Engineer: Which surface does this antibody Fv cover on its target, a DUF2218 domain-containing protein from Alphaproteobacteria?

Analyst: It lies across several strands and their adjoining loops, and takes in the target's C-terminal tail. Every structure here is computed, as is every verdict on binding; nothing is measured.

Engineer: The target sequence is: MNPAQSDVATPHASRYLSQLLKHFAHKLPVEMEEGSGRIAFPAGVCSLAAEPDVLHMRVDAVDDAECGRLMNVVERHLVRFAFRETLSVDWRTAAWSTEP

The starting Fv is: VH: EVQLQESGPSLVKPSQTLSLTCSVTGDSVPKDDNSWIRKFPGNKLEYMGYINRFGRIYYHPSLKSRISITRDTSKNQYYLQLNSVTTEDTATYYCARGYMKYWGQGTSVTVSS VL: DIVLTQSPATLSVTPGDSVSLSCRASQSIRKNLHWYQQKSHESPRLLIKYASKRMSGIPSRFSGSGSGTDFTLSINSVETEDFGMYFCQQGYGAIVTFGGGTKLEIK

Predicted complex (target, then binder):
Amino acid sequence: MNPAQSDVATPHASRYLSQLLKHFAHKLPVEMEEGSGRIAFPAGVCSLAAEPDVLHMRVDAVDDAECGRLMNVVERHLVRFAFRETLSVDWRTAAWSTEP
Amino acid sequence: EVQLQESGPSLVKPSQTLSLTCSVTGDSVPKDDNSWIRKFPGNKLEYMGYINRFGRIYYHPSLKSRISITRDTSKNQYYLQLNSVTTEDTATYYCARGYMKYWGQGTSVTVSS
Amino acid sequence: DIVLTQSPATLSVTPGDSVSLSCRASQSIRKNLHWYQQKSHESPRLLIKYASKRMSGIPSRFSGSGSGTDFTLSINSVETEDFGMYFCQQGYGAIVTFGGGTKLEIK
């Protein structure tokens, strides 16, 4: 999968978006807009957008192996922040790499 | 402000190669995805493909055998090449960036003898 | 490929009318449906992303709804600058596809 996208159902999408952006901003370039953001990894990018009931996550990378690695990194951090609920994170091949 | 401008021939003969240039200002080509879209007579849109910020390329399967998307970062341009054109390739061609957030003006290309 | 079917093909209305444009997907795309406007002699403009999220600078009379296979773009009190083509677009699958468009025209 590359690009890859997951649409994670949660009533806390905006909170998780903020937590992910702030966490990675300590080490990586992060762009923040209201309700969306982008994390620039050395070999890929993660785009995030929050709706009231859904967190949209998109990963694009230089190759499939790096895309898989970034999918796991972002998912692992999201699940850790979501310690009060069980999230269903299902990834699929996406048709584009950046958030509209 | 990011701006895109298509350039190239307005008339191409069947069996020739259509070559178009997208010139980008206000941002660097490799900092985002860069795509080509075309609109046929009758208002049908087709997403042709893109080159991502890392140089990885994605093509519509129906075009895969005859399409090429490339870039030249020193000129801040990216390109469409479509081989073996027929009259069915007559369309307005758009370049786009940022998952179709920014669009060029479009350039009309007619394939005719 | 995921096929998007827009209806009606043409809507003829008077300014001030409220309208709904339909887009139906051949399979569930959840909320991965985006709406574009294209006025005569202009490039397409992204209006709404993810079925319901209005882009910055788009008037509040535009709204979107739907999930799964059935989606609606609503325009409350159509204005003269709203006439033109409207396209839905999906990128849920590996191949981007567009609907056939709805022409909004003055009655």

Numbering is sequential along each chain. HC and LC mark the binder's heavy and light chains, and residues without either label are the target's. The parent is the best design so far.

Assess whether HC Y99F, in CDR-H3, damages binding.

Analyst: It doesn't; predicted binding is stable. The tyrosine rests against target W96 and P100, while phenylalanine meets R58, W96, S97 and T98. The hydroxyl seems dispensable here. With no clear gain, the parent stays.

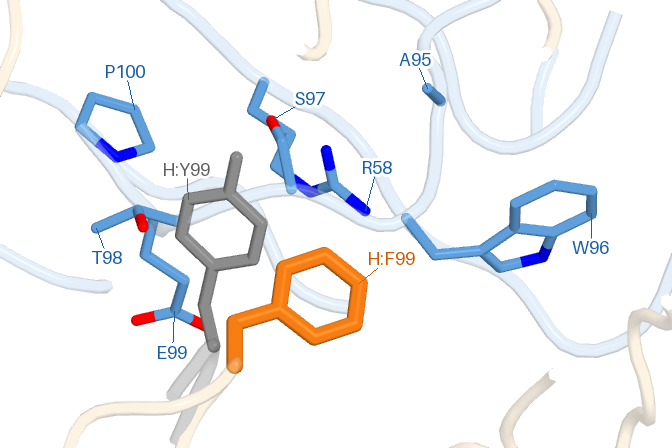
HC Y99F near target R58 and W96 to P100, with the old side chain gray, the new one orange and target residues blue. The close-ups each come from a single predicted structure, whose polar contacts are dashed; the text follows the consensus of the predictions, so the two can differ.

Engineer: How does LC Q90I, in CDR-L3, affect recognition of the target?

Analyst: Predicted recognition suffers badly. The glutamine has no lasting contact with the target, yet the mutant cannot be placed reliably. Glutamine here often braces CDR-L3 with hydrogen bonds, so isoleucine may unsettle the loop.

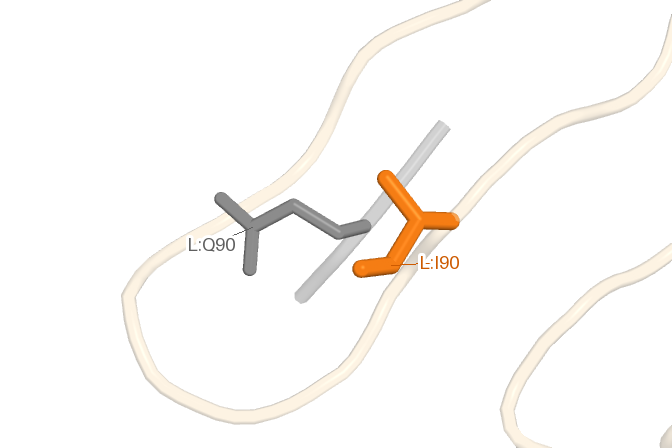
LC Q90I, with no target residue near enough to draw.

Engineer: With LC Y50F, in CDR-L2, would you call the binder stronger or weaker?

Analyst: Neither; it is predicted to be comparable, and the parent stays. Both rings lie against target H56, E99 and P100. The hydrogen bond to E99 goes with the hydroxyl, which suggests the ring does most of the work.

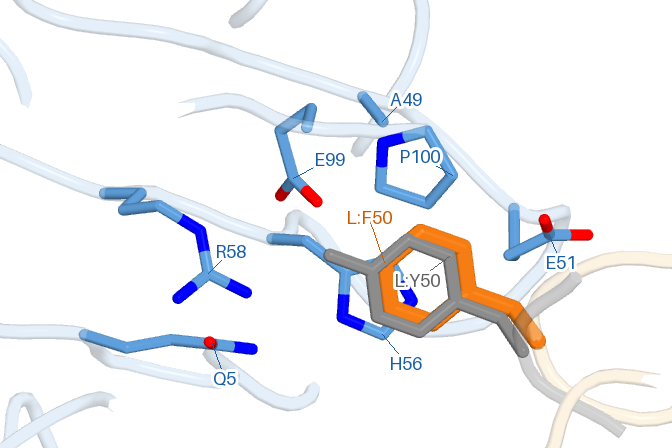
LC Y50F beside target H56, E99 and P100.

Engineer: If HC R56F were made in CDR-H2, would binding suffer?

Analyst: Yes, severely, by prediction. The arginine touches target N2 and forms a salt bridge with D64. The mutant has no dependable pose to inspect, but phenylalanine cannot pair with a carboxylate, so losing that bridge is a plausible cause.

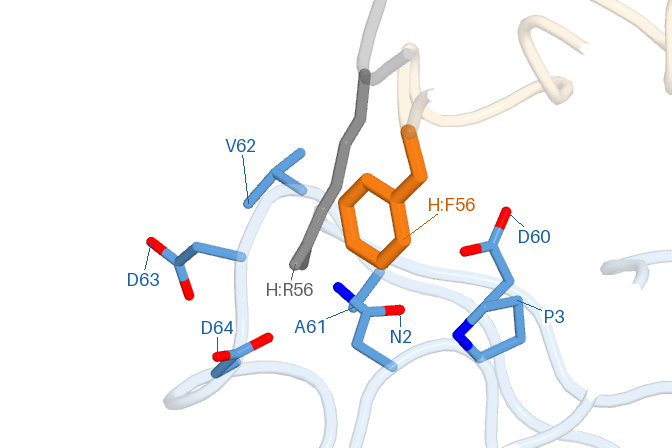
HC R56F, laid onto the parent's pose, near target N2, P3 and D64.

Engineer: Is HC G98N, in CDR-H3, likely to be harmful?

Analyst: No, it is predicted to be neutral, so it is not kept. The glycine makes no regular contact, and asparagine only grazes target R38 and E99. Nearby bonds reshuffle, with HC Y99 replacing HC N52 as the partner of D60, to no apparent net effect.

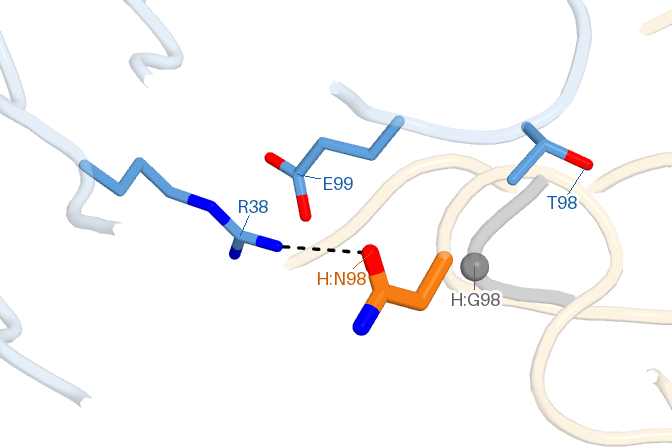
HC G98N near target R38, T98 and E99.

Engineer: Is the HC Y99S mutant a better binder than the parent?

Analyst: No, they are predicted to be on par, and the parent stands. Serine gives up the ring's contacts with target W96 and P100, but touches T98 and E99 and hydrogen-bonds to the backbone of S97 and E99. HC K101 also gains a salt bridge with E33. Polar contacts may make up for the missing ring.

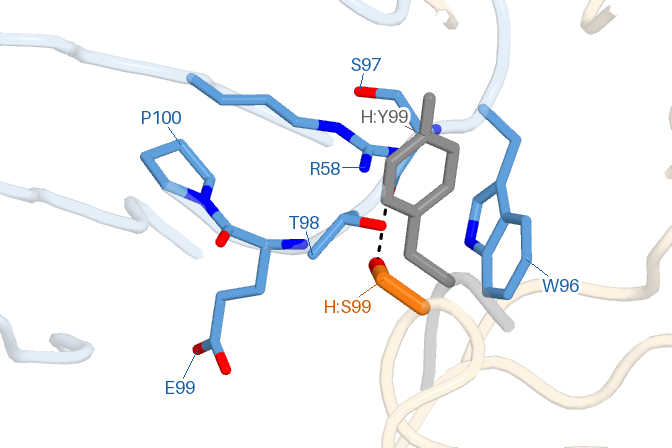
HC Y99S beside target S97, T98 and E99.

Engineer: Assess whether LC I29V, in CDR-L1, damages binding.

Analyst: It does; predicted binding suffers. Neither side chain holds on to the target, but LC N32 loses its hydrogen bonds to Q5 and D7, and HC D33 loses one to S97. The smaller valine may support the loop less well from within.

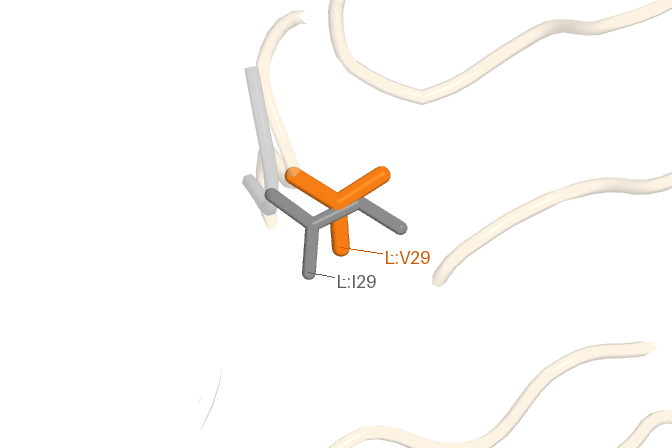
LC I29V, with no target residue within drawing range.

Engineer: What does LC K53T, in CDR-L2, do to recognition?

Analyst: Predicted recognition improves, and this mutant becomes the parent. The lysine lies against target E51 without forming a salt bridge, whereas threonine hydrogen-bonds to it. A short, well-placed hydroxyl apparently serves better than a flexible chain of opposite charge.

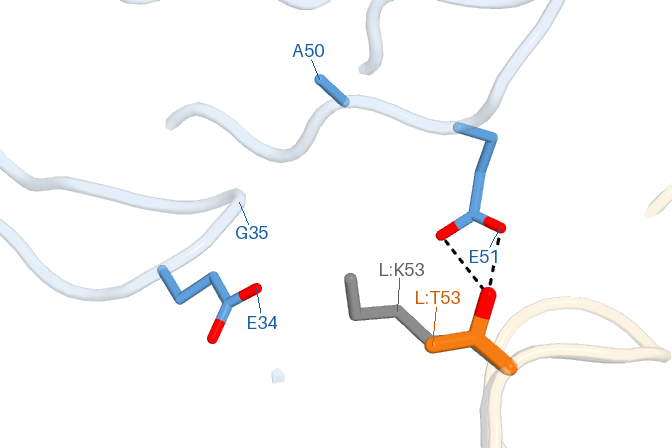
LC K53T beside target E51, with E34, G35 and A50 nearby.

Engineer: Would HC Y99W make a stronger or weaker binder?

Analyst: Weaker, in the predictions. In this parent the tyrosine sits against target T98, E99 and P100. Tryptophan keeps those and adds R58 and S97, so touching more of the target is no guarantee of a gain. The contacts don't explain the decline.

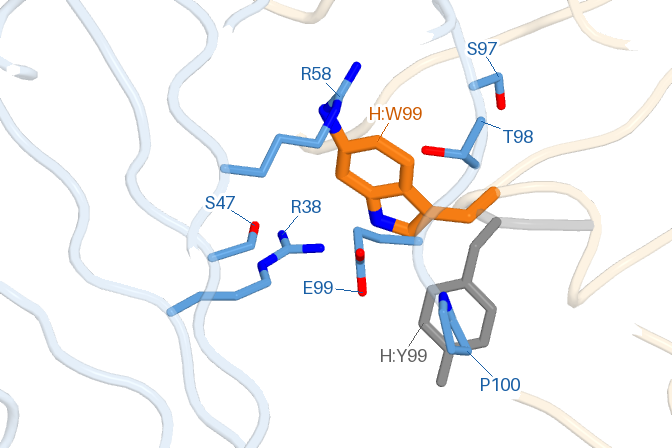
HC Y99W among target R58 and S97 to P100.

Engineer: Would binding suffer with HC Y50I, in CDR-H2?

Analyst: Yes, it is expected to. The tyrosine leans on target W96, and isoleucine touches both W96 and S97. A flat aromatic ring probably fits the tryptophan better than a branched aliphatic chain does.

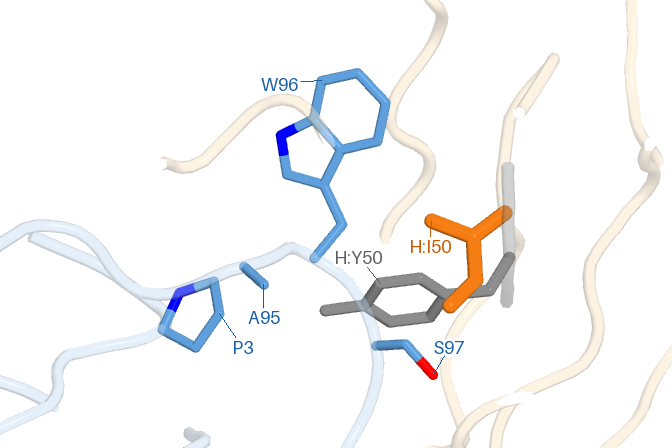
HC Y50I beside target W96 and S97.

Engineer: Is HC G98I likely to do harm?

Analyst: Yes, harm is predicted. Where glycine stays clear of the target, isoleucine brushes W96 and E99, and LC V96 gains contact with W96. Since asparagine is tolerated, merely having a side chain is unlikely to be the problem. A hydrophobic, beta-branched one may suit this loop poorly.

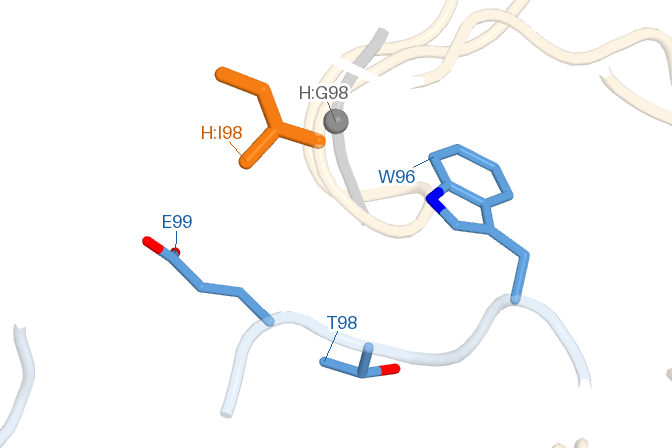
HC G98I near target W96, T98 and E99.

Engineer: Does HC Y99L give a better binder than the parent?

Analyst: No, a poorer one is predicted. Leucine moves from the tyrosine's contacts with target T98, E99 and P100 to W96, S97 and T98, and LC Y50 loses its hydrogen bond to E99. Phenylalanine makes a similar shift harmlessly, so that alone is no explanation. Neither size nor polarity neatly sorts the mutants at this position.

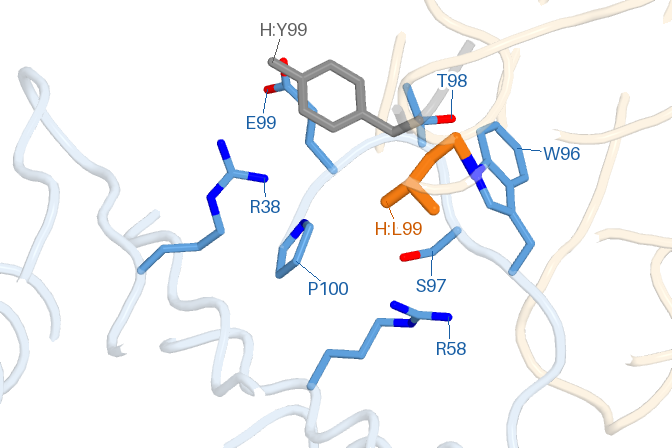
HC Y99L beside target W96, S97 and T98.

Engineer: Assess whether LC N32R, in CDR-L1, damages binding.

Analyst: It doesn't; predicted binding improves, making this the new parent. Asparagine hydrogen-bonds to target Q5 and D7. Arginine still touches Q5, forms salt bridges with D7 and E99, and hydrogen-bonds to H56 and the P100 backbone. Its reach seems to link the strands to the tail, outweighing the nearby positive charge of R92.

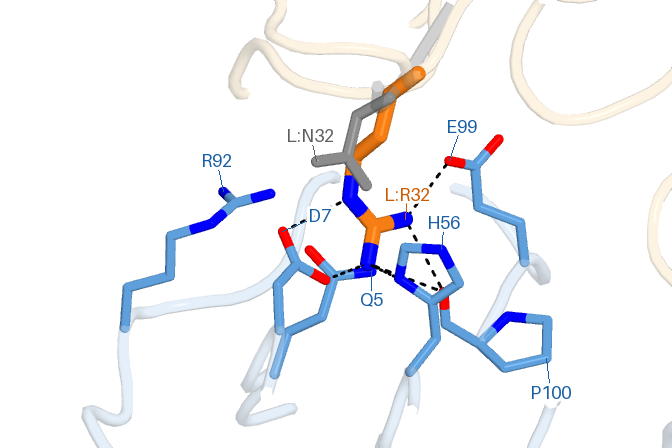
LC N32R among target Q5, D7, H56, R92, E99 and P100.

Engineer: How does HC M100L, in CDR-H3, change recognition?

Analyst: Predicted recognition improves, so the mutation is carried forward. Methionine only skims target T98, and leucine only skims S97. Elsewhere, HC Y47 gains a hydrogen bond to the S97 backbone and LC R32 settles against D7, while HC Y50 loses its bond to R58. The benefit is probably indirect, perhaps through packing beneath the loop.

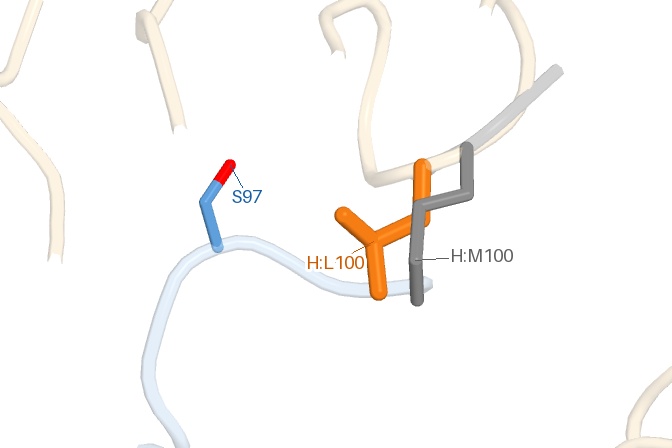
HC M100L near target S97.

Engineer: Would you call the LC R32K mutant stronger or weaker?

Analyst: Much weaker, by prediction. Lysine keeps the salt bridge with target D7 and the bond to the P100 backbone, and it hydrogen-bonds to Q5, but it loses the arginine's close packing against Q5 and D7. The broad, flat guanidinium group may matter beyond its charge, though such similar contacts hardly account for so large a drop.

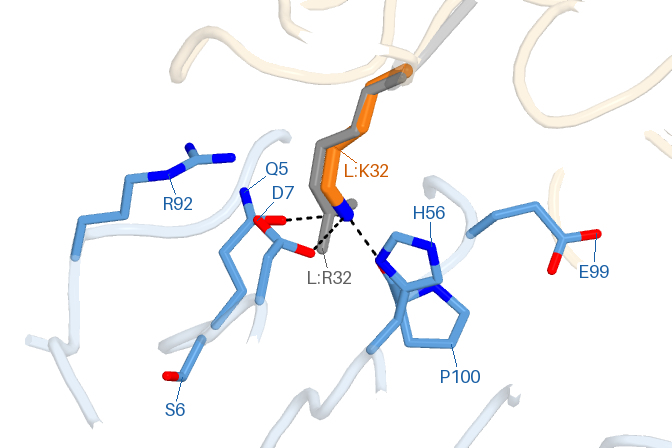
LC R32K among target Q5, D7, R92 and P100.

Engineer: If HC R53Q were made in CDR-H2, would binding suffer?

Analyst: No, it is predicted to hold steady, and the parent is unchanged. The arginine rests on target V45 but sits near R38, another positive charge. Glutamine hydrogen-bonds to R38 and gives up V45. Relieved repulsion and lost packing may cancel.

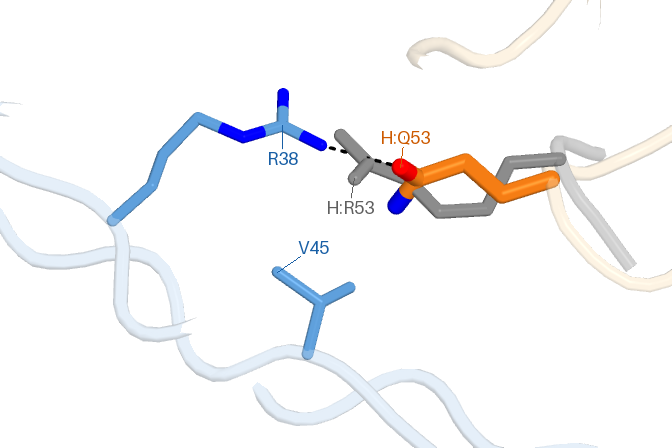
HC R53Q beside target R38 and V45.

Engineer: Is LC Y92I, in CDR-L3, likely to be harmful?

Analyst: Yes, the predictions say so. Both residues touch target R92 and bond to it through their own backbone, but only tyrosine offers an aromatic face, which often suits arginine. HC D33 and HC Y47 also lose their hold on S97, so a shift of the tail may contribute.

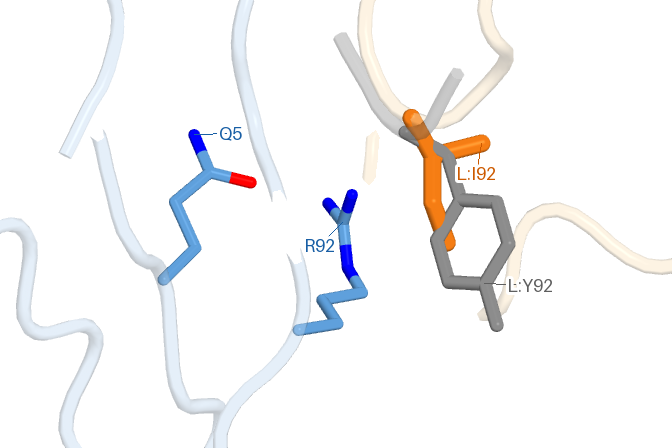
LC Y92I near target Q5 and R92.

Engineer: Is the LC Y50W mutant a better binder than the parent?

Analyst: No, it is predicted to be far poorer. Tryptophan keeps the tyrosine's contacts with target A49, E51, H56 and P100, but loses E99 and the hydrogen bond to the P100 backbone. HC D33 and HC Y47 let go of S97 too. Since phenylalanine is tolerated in an earlier parent, bulk displacing the tail is a likelier cause than the missing hydroxyl.

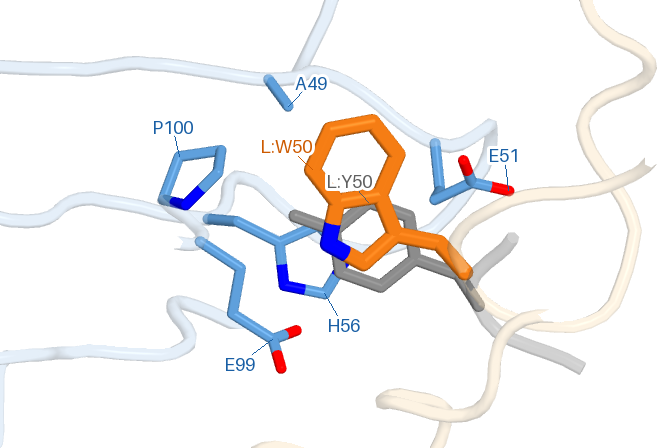
LC Y50W among target A49, E51, H56, E99 and P100.

Engineer: Which design is best overall?

Analyst: The one carrying LC K53T, LC N32R and HC M100L. It is predicted to bind far better than the starting Fv, with a confidently modelled interface.

Its sequence is: VH: EVQLQESGPSLVKPSQTLSLTCSVTGDSVPKDDNSWIRKFPGNKLEYMGYINRFGRIYYHPSLKSRISITRDTSKNQYYLQLNSVTTEDTATYYCARGYLKYWGQGTSVTVSS VL: DIVLTQSPATLSVTPGDSVSLSCRASQSIRKRLHWYQQKSHESPRLLIKYASTRMSGIPSRFSGSGSGTDFTLSINSVETEDFGMYFCQQGYGAIVTFGGGTKLEIK

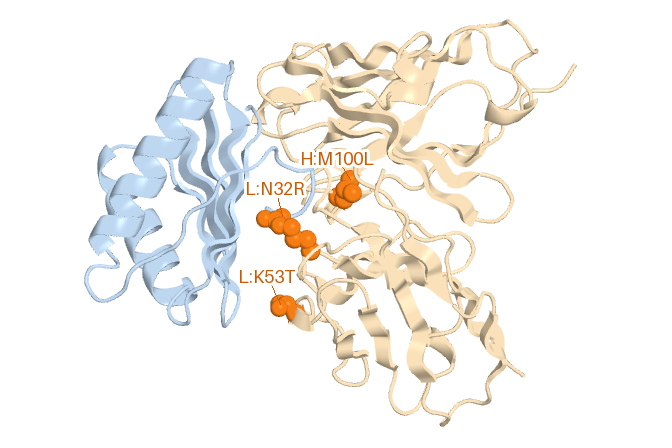
The final complex, with the target pale blue, the binder pale orange and side chains that differ from the start as orange spheres.

Engineer: What does this target want from a binder?

Analyst: The predictions favor well-fitted polar partners for its acidic residues: arginine at LC 32 for D7, arginine at HC 56 for D64, and threonine at LC 53 for E51. They also favor aromatic rings around the tail, with tyrosine at HC 50 against W96, tyrosine at LC 92 against R92, and tyrosine or phenylalanine at LC 50 between H56 and P100. HC F54 against A43 to V45 and D60 to V62, and LC K49 paired with E99, also contribute to the modelled interface, though no mutant tests them.

Behind the contacts, the predictions favor leucine at HC 100 and keeping LC Q90 and LC I29. There is latitude for phenylalanine or serine at HC 99, asparagine at HC 98 and glutamine at HC 53. They argue against tryptophan at LC 50, tryptophan or leucine at HC 99, phenylalanine at HC 56, isoleucine at HC 50, HC 98 or LC 92, and treating lysine as a stand-in for arginine at LC 32.